Reading an antibody's contact surface on ribosomal protein bS6, one mutation at a time

The target is the small ribosomal subunit protein bS6 from an unclassified member of Candidatus Melainabacteria: MQKAPVKNLYEALIIIKPNLSDDDIEKNISQVESAIKNYGGNIVRIEEPVRRKFTHKIKSFKEGYYISFLFNAPPESPNTLKRTLIISDDVLRHVVLRREN
The starting binder is an antibody Fv, a paired heavy and light variable domain: VH: EVQLQQSGAELARPGASVKLSCKASGYTFTYHSIQWVKQRPGQGLEWIGAISPINGDTRYIQNFKGKATLTADKSSSTAYMQLSSLASEDSAVYYCARQPSYTGGGIDGYWGQGTSVTVSS VL: DIVMTQSPASLSMAIGEKVTIRCITSTDVSYLLNWYQQKPGEPPKLLISETTKLAPGVPSRFSSSGYGTDFVFTIENMLSEDVADYYCLQIYYDTNTFGGGTKLEIK

The predicted pose of the binder on its target:
Amino acid sequence: MQKAPVKNLYEALIIIKPNLSDDDIEKNISQVESAIKNYGGNIVRIEEPVRRKFTHKIKSFKEGYYISFLFNAPPESPNTLKRTLIISDDVLRHVVLRREN
Amino acid sequence: EVQLQQSGAELARPGASVKLSCKASGYTFTYHSIQWVKQRPGQGLEWIGAISPINGDTRYIQNFKGKATLTADKSSSTAYMQLSSLASEDSAVYYCARQPSYTGGGIDGYWGQGTSVTVSS
Amino acid sequence: DIVMTQSPASLSMAIGEKVTIRCITSTDVSYLLNWYQQKPGEPPKLLISETTKLAPGVPSRFSSSGYGTDFVFTIENMLSEDVADYYCLQIYYDTNTFGGGTKLEIK
């Protein structure tokens, strides 16, 4: 039996609305975590949310919470994760990049 | 100050079960997974499993599936490990430890003091 | 489960000497490997996270390098307080694995 494909290391940075309760922030984190896991990914680290001002407004907001996810996953996972993030009402921006040493 | 306070020593008979606790304080409990580590006398460290308090997700090393059951109670900021069908090889010190974020692997340097479990025949 | 091979199992070194401990993983774990120190009667203490990040308060004589499957932990200029057991831990997968440990003693 052939072994599963090698997983790659990725970083996802999401920016969510600034006017969220702590419970809503946790829900967003859990949704991203679940998306990563559904396609065979593992979370390495999720950084604490950091509130930062934007240089330019994003969807009429002047700031947002930045949350970084470090994870390993199959090569198709970034596209699946981006689809989940695009339809999320709370997510203002996202970037998914492959991490190399 | 981050603290993980573990429950006291357990003495049990073969075939019994024990439930160990790990009470967290000094941080937001749901922001960090809790993992468990076994150490038999004079032996090395064995990683058992982890629980993510935010959603209750668990993961276990193969050797501990069916032996250990991890749960967490957000309202008391306490993680639990139940050990079932105790045998002499389960006699050990059991540590809880905090992971560096909501979930994921690793230990960020905060450990409980350990709970000794002794299984006597 | 991933197999972690740590060597040597025990090591005797004189004060001031360089200590070298190796950790070999059965599958690729990228840079995601931690090192821990444990003294008798105490819980383990994090020394190095993610191969190269010294934990707060850890002296710079401790270091580590490696990538993928082959990792090296180093203590420059061994001191008597460095007598302890040392463990590597892979943190790449959703389950983690410790190496077998290395007992470090004064010669």

Every structure here is modelled, and every change in binding is a computer's prediction rather than a laboratory observation. Residues are numbered sequentially along each chain as shown. The prefixes H: and L: mark the binder's heavy and light chains; residues without a prefix belong to the target.

The site combines a helix, a strand and the target's C-terminal tail. The helix offers Ile25, Glu26, Ile29, Ser30, Glu33 and Lys37. The strand runs through Asn42, Val44, Arg45, Ile46 and Glu47, then turns at Glu48 and Pro49. In the starting model the heavy chain covered the helix and shared the strand with the light chain, which also reached Leu9, Asn72 and the tail. Each round below changed one or two residues of the best design so far.

1. The first mutation put arginine in place of H:Thr103, in the third heavy-chain loop (CDR-H3). The threonine hydrogen-bonded to Glu33 and packed against Glu33 and Ile43. The variant was a better predicted binder and became the best design so far. H:Arg103 formed a salt bridge with Glu33 and also packed on Ile46, although it sat near the like-charged Lys37. The likely gain is charge attraction to the acid, which threonine cannot supply.

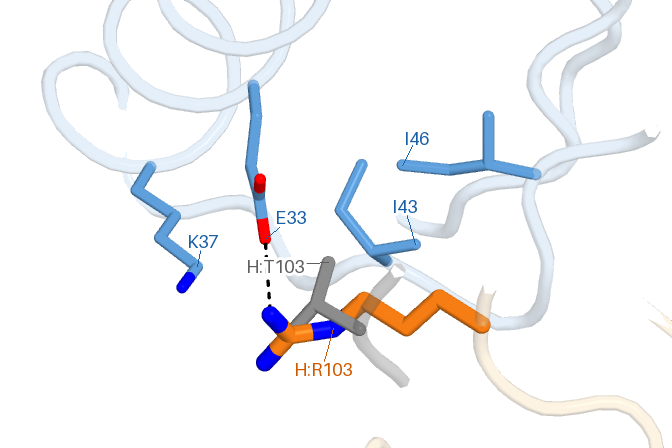
Arginine in place of H:Thr103, with the old side chain in gray, the new one in orange and the target's Glu33, Lys37, Ile43 and Ile46 in blue. Throughout, dashed lines are the polar contacts of just the one model drawn; the text counts only contacts that most of the models share.

2. This round paired glutamate in place of H:Gly105, in CDR-H3, with lysine in place of L:Tyr93, in the third light-chain loop (CDR-L3). The glycine's backbone hydrogen-bonded to the backbone of Val44, while the tyrosine made only marginal contact with Asn42. The double mutant ranked far lower, so the best design so far was unchanged. The model gave no reliable placement for it, leaving no new contacts to interpret, and the two mutations cannot be blamed separately.

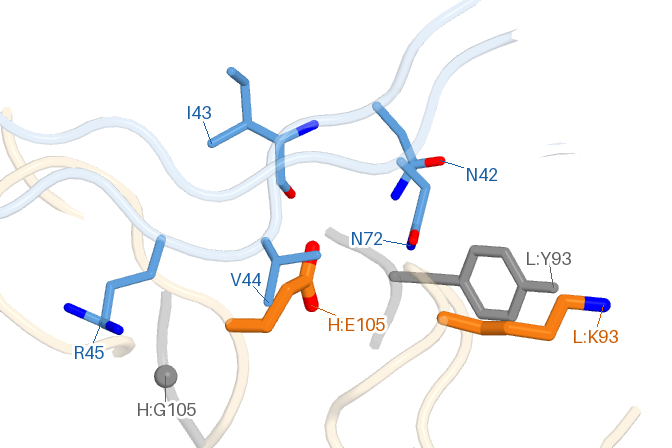
Glutamate in place of H:Gly105 and lysine in place of L:Tyr93, near the target's Asn42, Ile43, Val44, Arg45 and Asn72.

3. Tyrosine took the place of H:Asp57, in the second heavy-chain loop (CDR-H2). The aspartate lay close to Glu33, a like charge, and in the starting model it had also paired with Lys37. The mutation was computed to be unfavorable, and the aspartate stayed. H:Tyr57 made only slight contact with Lys37. Losing a negative charge beside that lysine may have cost more than was gained by removing one near Glu33.

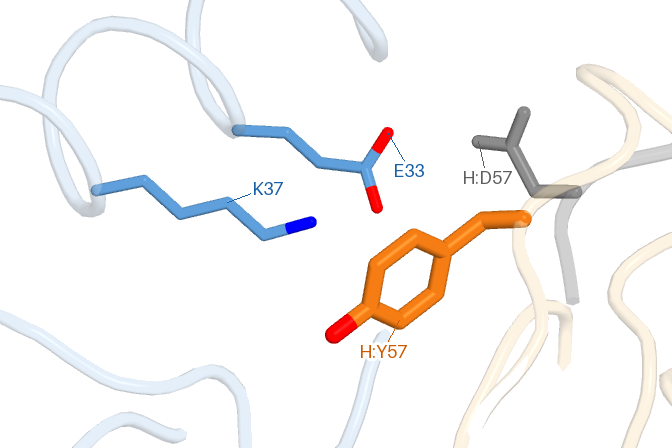
Tyrosine in place of H:Asp57, beside the target's Glu33 and Lys37.

4. Two mutations came together: valine in place of H:Tyr102, in CDR-H3, and glutamate in place of L:Asp94, in CDR-L3. The tyrosine packed on Ile29, Ile46 and Glu47, and its backbone hydrogen-bonded to that of Ile46; the aspartate only grazed Ile43. By the score the pair was superior, and it became the best design so far. H:Val102 kept the backbone bond and packed on Ile46 and Glu48, while L:Glu94 held no steady contact. Nearby, H:Tyr31 now packed on Pro49 and H:Lys74 formed a salt bridge with Glu26. The smaller valine may have let the heavy chain settle closer, but the round does not separate the two mutations.

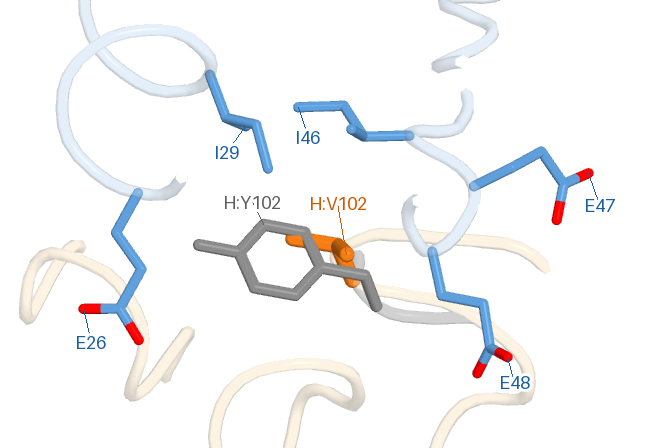
Valine in place of H:Tyr102, near the target's Glu26, Ile29, Ile46, Glu47 and Glu48.

5. Asparagine replaced L:Ser30, in the first light-chain loop (CDR-L1), where the serine brushed against Leu9. The predicted affinity was essentially unchanged, and the serine was kept. The asparagine touched Leu9 just as lightly. A hydrogen bond between H:Asn55 and the target's Ser30 disappeared from the model, with no visible effect on the ranking. A swap between two small polar residues at the rim plausibly changes little.

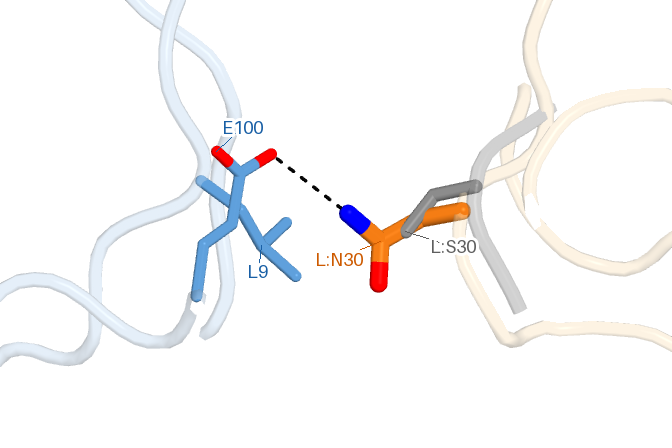
Asparagine in place of L:Ser30, near the target's Leu9 and Glu100.

6. Threonine replaced L:Tyr92, in CDR-L3, which packed on Asn72. The two designs ranked about level, and the tyrosine remained. The threonine had no lasting contact, and the binder shifted on the target. H:Tyr31 moved from Glu48 to Ile25, H:His32 packed on Glu48, L:Tyr93 packed on Ile43, and H:Asn55 lost its hydrogen bonds to Ser30 and Glu33. These gains and losses may roughly have cancelled out.

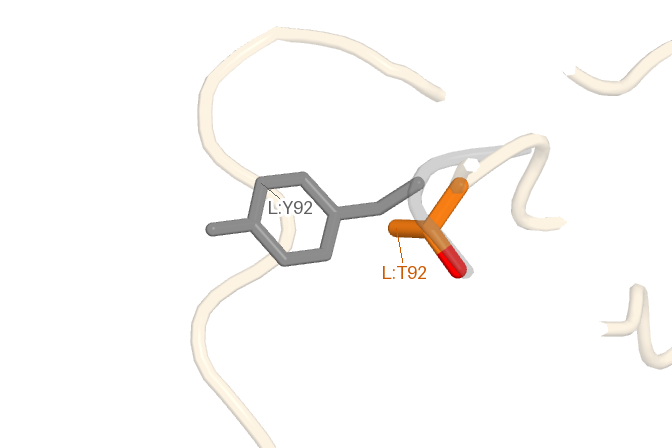
Threonine in place of L:Tyr92, with the old binder laid onto the shifted pose.

7. Two CDR-H3 mutations were combined: tryptophan in place of H:Ser101 and aspartate in place of H:Arg103. The serine packed on Arg45 and its side chain hydrogen-bonded to the backbone of Ile46; the arginine held its salt bridge with Glu33 and packed on Ile43 and Ile46. The pair was a far poorer predicted binder and was not kept. H:Trp101 packed on Glu47 and Glu48, while H:Asp103 ended up near Glu47. Putting a negative charge among the target's acids is a likely penalty, though the tryptophan may share the blame.

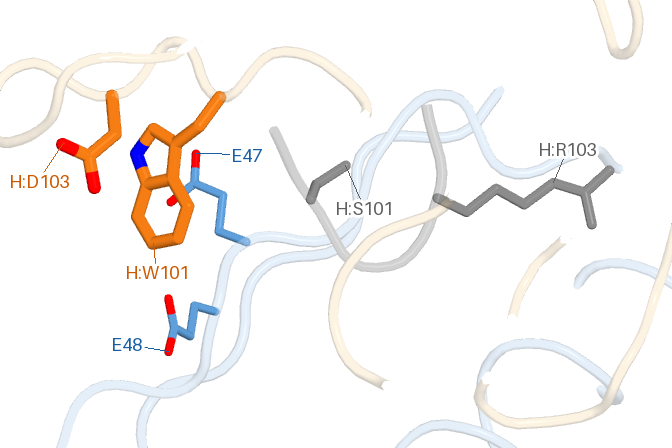
Tryptophan in place of H:Ser101 and aspartate in place of H:Arg103, near the target's Glu47 and Glu48, with the old binder laid onto the new pose.

8. Threonine replaced H:Arg103 alone, reversing the mutation of the first round in a design that now carried H:Val102 and L:Glu94. The arginine's contacts were those just described. This change was expected to reduce affinity, so the arginine stayed. H:Thr103 still packed on Ile43 and Ile46 and kept its backbone hydrogen bond to Ile46, but the salt bridge with Glu33 was gone. That loss is the simplest explanation, and it agrees with the first round.

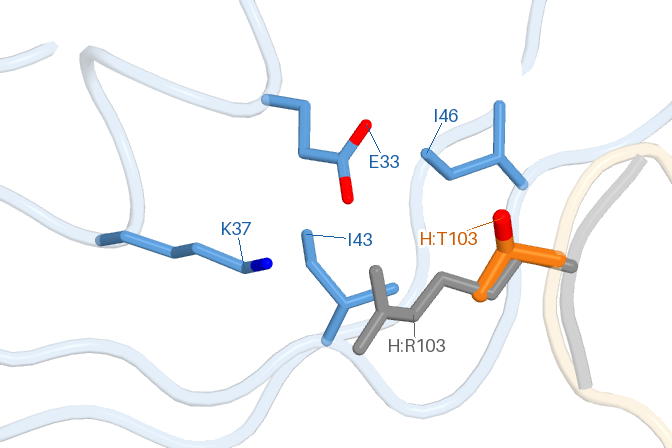
Threonine in place of H:Arg103, near the target's Glu33, Lys37, Ile43 and Ile46.

9. Tyrosine in place of H:Gly105, in CDR-H3, was paired with leucine in place of L:Ile91, in CDR-L3. The glycine lay lightly against Val44 and Arg45, and the isoleucine lightly against Val44. The double mutant ranked far lower and was set aside. No trustworthy pose came out of the model. A large side chain where glycine sits close to the strand may not fit, but the leucine changed too, so this remains a suspicion.

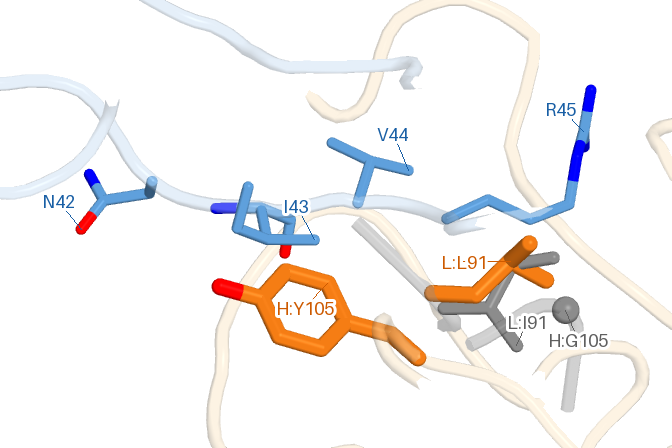
Tyrosine in place of H:Gly105 and leucine in place of L:Ile91, laid onto the earlier pose near the target's Asn42, Ile43, Val44 and Arg45.

10. Lysine in place of H:Tyr31, in the first heavy-chain loop (CDR-H1), came with serine in place of H:Gly104, in CDR-H3. The tyrosine packed on Glu48 and Pro49; the glycine skimmed Val44 and Arg45. By the score the pair was greatly inferior, and neither mutation was kept. The model could not place the variant with confidence. Losing the aromatic ring beside Pro49 is one possible cause, but this round cannot isolate it.

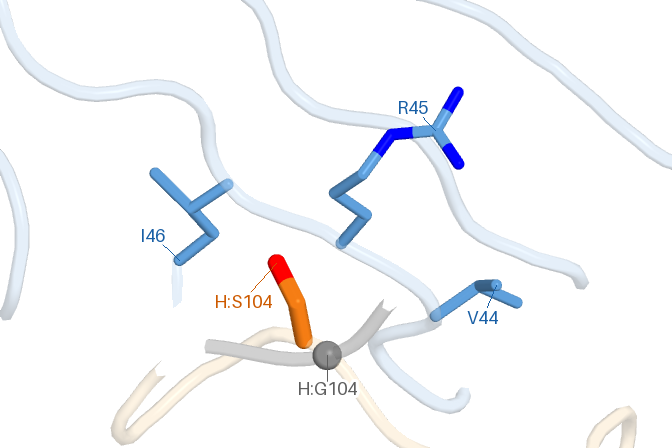
Serine in place of H:Gly104, near the target's Val44, Arg45 and Ile46.

11. Aspartate replaced H:Ser101, which packed on Arg45 and hydrogen-bonded to the backbone of Ile46. The variant was a poorer predicted binder, and the serine was retained. The aspartate packed on Arg45 and Glu47 but lost the hydrogen bond to Ile46. Its charge could attract Arg45, yet it also faced the acidic Glu47, which may have offset any benefit.

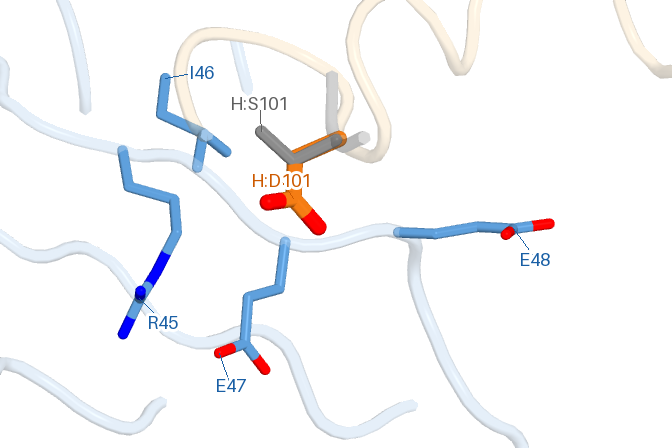
Aspartate in place of H:Ser101, near the target's Arg45, Ile46, Glu47 and Glu48.

12. Tyrosine replaced H:Gly104, whose contact with Val44 and Arg45 was slight. The mutation was computed to be strongly unfavorable, and the glycine stayed. The tyrosine nevertheless made many contacts: hydrogen bonds to Glu33 and Lys37, and packing on Glu33, Ile43 and Ile46. But the binder shifted, H:Thr30 lost its contacts with Glu26, and H:Ile54 came away from Ile29. The bulky ring probably displaced the heavy chain from part of the helix, a reminder that more contacts at one position need not mean a better interface.

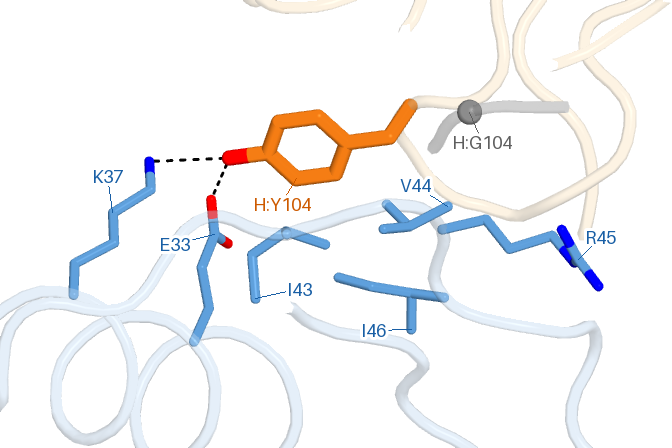
Tyrosine in place of H:Gly104, near the target's Glu33, Lys37, Ile43, Val44, Arg45 and Ile46.

13. Histidine in place of H:Tyr31 was combined with glycine in place of L:Ser30. The tyrosine packed on Glu48 and Pro49, and the serine touched Leu9 lightly. The pair ranked lower and was dropped. The histidine packed on the same two residues, while the glycine had no steady contact. Elsewhere, H:Ser101 lost its hydrogen bond to Ile46 and H:Val102 its packing on Glu48. The contacts do not show which mutation was responsible.

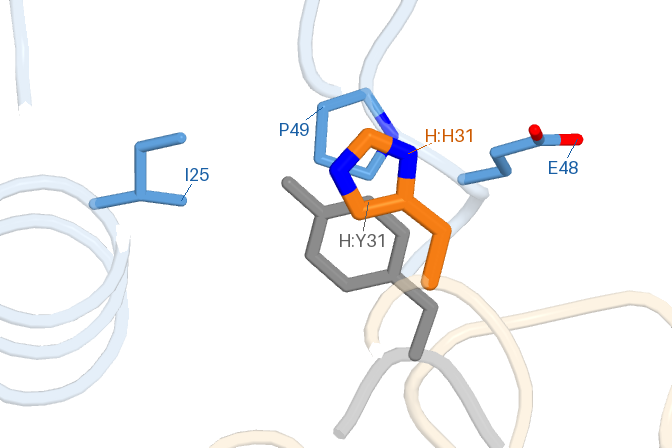
Histidine in place of H:Tyr31, near the target's Ile25, Glu48 and Pro49.

14. Phenylalanine in place of H:Tyr31 was joined by tyrosine in place of H:Ser101. The original residues contacted Glu48 and Pro49, and Arg45 and Ile46, respectively. Together the mutations were expected to reduce affinity, and the best design so far stood. H:Phe31 packed only on Pro49. H:Tyr101 packed on Arg45, Ile46 and Glu47 but no longer hydrogen-bonded to the backbone of Ile46. Lost polar contact is a plausible cause, though the shares of the two mutations are unknown.

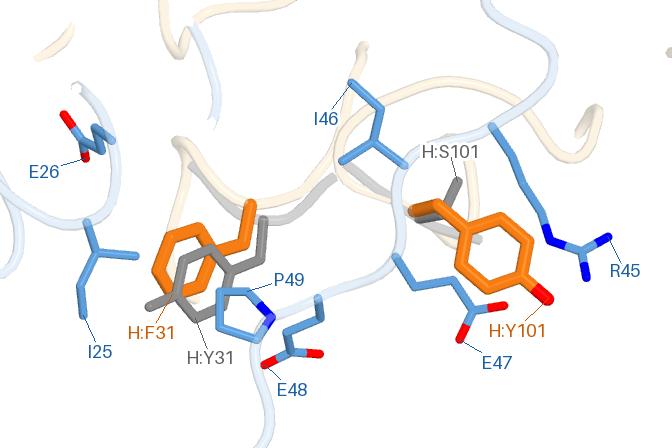
Phenylalanine in place of H:Tyr31 and tyrosine in place of H:Ser101, near the target's Ile25, Glu26, Arg45, Ile46, Glu47, Glu48 and Pro49.

15. Aspartate replaced H:Gly104, which still only skimmed Val44 and Arg45. The variant ranked higher and became the best design so far. The aspartate itself made no steady contact, so its own contacts do not explain the gain. The binder did shift: H:Tyr31 added packing on Ile25 and Ile29, and H:Val102 packed on Arg45, while H:Ser101 lost its contacts with Arg45 and Ile46. The improved burial of H:Tyr31 against the helix may be what helped.

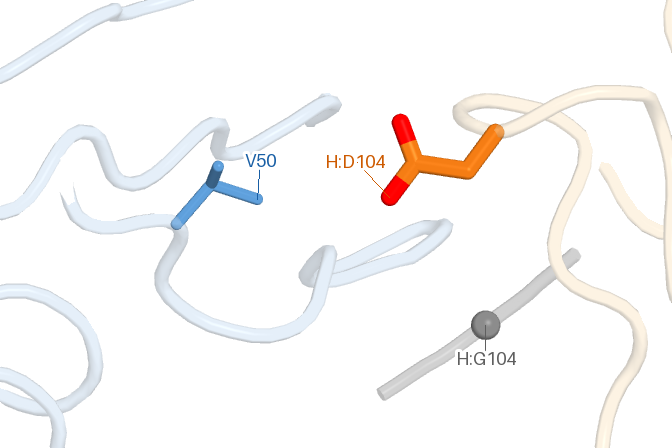
Aspartate in place of H:Gly104, near the target's Val50, with the old binder laid onto the new pose.

16. Asparagine replaced H:Tyr31, which now packed on Ile25, Ile29, Glu48 and Pro49. It was a far poorer predicted binder, and the tyrosine was kept. No dependable pose was produced, so there are no new contacts to compare. As the only mutation in this round, it points to the position itself: asparagine is smaller and has no aromatic ring to fill the space between helix and turn.

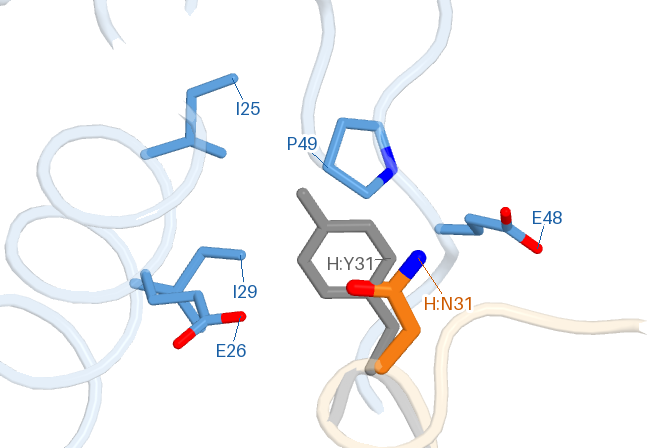
Asparagine in place of H:Tyr31, laid onto the earlier pose near the target's Ile25, Glu26, Ile29, Glu48 and Pro49.

17. Two CDR-H1 mutations were made at once: tyrosine in place of H:Thr28, which lightly touched Glu48, and serine in place of H:Tyr31, with its packing on Ile25, Ile29, Glu48 and Pro49. The double mutant was far inferior by the score and was not adopted. Again the model settled on no clear pose. Serine is too small to replace the tyrosine's packing, which probably contributed, though the change at H:Thr28 cannot be excluded.

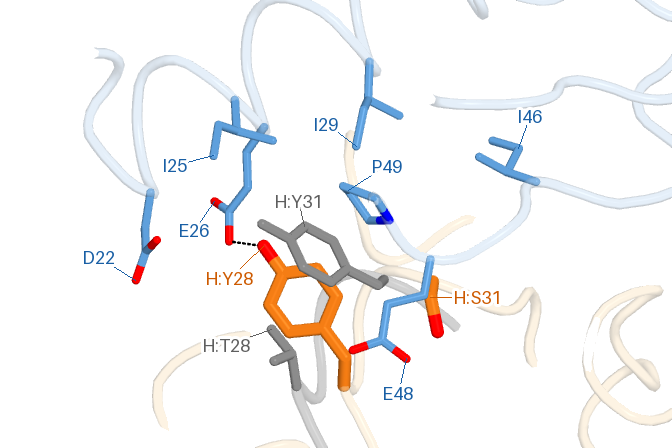
Tyrosine in place of H:Thr28 and serine in place of H:Tyr31, near the target's Asp22, Ile25, Glu26, Ile29, Ile46, Glu48 and Pro49.

18. Lysine in place of H:Gly106, in CDR-H3, was paired with leucine in place of L:Tyr92, in CDR-L3. The glycine had no steady contact; the tyrosine packed on Asn72, and its backbone hydrogen-bonded to Asn42 and Asn72. The pair was expected to enhance affinity and became the best design so far. The lysine still touched nothing steadily, while the leucine kept its packing on Asn72 and its backbone bond to Asn42. H:Arg103 now formed a salt bridge with Glu48, and L:Glu94 packed on Asn42. The new salt bridge may have helped, but neither mutation can be credited alone.

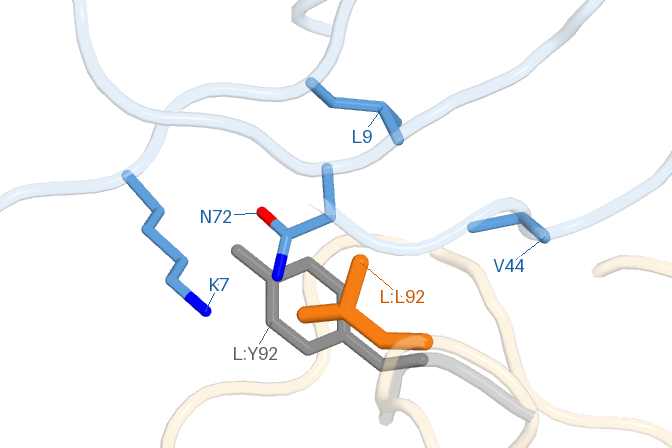
Leucine in place of L:Tyr92, near the target's Lys7, Leu9, Val44 and Asn72.

The design from this last round was the best overall, predicted to bind far better than the start. It carries arginine at H:103, valine at H:102, aspartate at H:104, lysine at H:106, glutamate at L:94 and leucine at L:92: VH: EVQLQQSGAELARPGASVKLSCKASGYTFTYHSIQWVKQRPGQGLEWIGAISPINGDTRYIQNFKGKATLTADKSSSTAYMQLSSLASEDSAVYYCARQPSVRDGKIDGYWGQGTSVTVSS VL: DIVMTQSPASLSMAIGEKVTIRCITSTDVSYLLNWYQQKPGEPPKLLISETTKLAPGVPSRFSSSGYGTDFVFTIENMLSEDVADYYCLQILYETNTFGGGTKLEIK

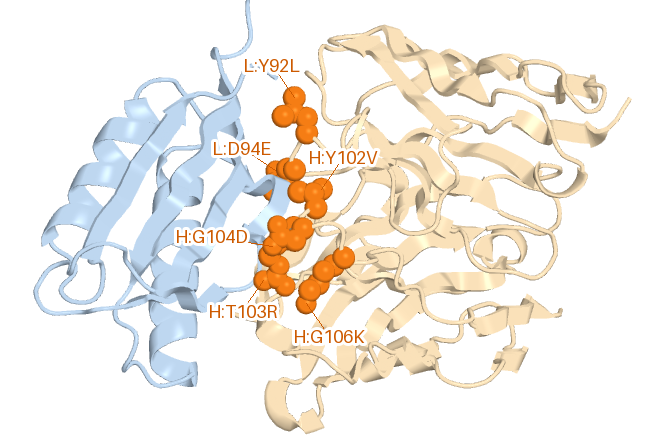
The complete final complex, with the target in pale blue, the binder in pale orange and the side chains that differ from the start as orange spheres.

What does this target want from a binder? The predictions favor a large aromatic residue at H:31, ideally tyrosine, packed between the helix and the turn at Glu48 and Pro49. Asparagine alone was far worse there, and every other replacement lost as part of a pair. They favor a positive charge at H:103, where the target offers Glu33 and Glu48; threonine was poorer in two separate comparisons, and aspartate fared badly alongside a second change. At H:57 they favor an acid, which pairs with Lys37 in the final model.

H:101 suits a small polar residue such as serine. Aspartate alone was worse, and the bulkier tryptophan and tyrosine lost in combination with other mutations. At H:104, aspartate beat glycine while tyrosine was much worse, so bulk looks risky there. H:105 is best left as glycine, though both alternatives were tested only in pairs. Valine at H:102 and leucine at L:92 look acceptable, with their individual contributions unresolved.

The light chain's steadier contributions come from residues that were never changed: L:Tyr31 and L:Leu32 against Leu9, and L:Glu50 paired with Arg45. The broad advice is to match charges, keep the aromatic anchor at H:31, and avoid crowding the heavy-chain loop where it runs along the strand.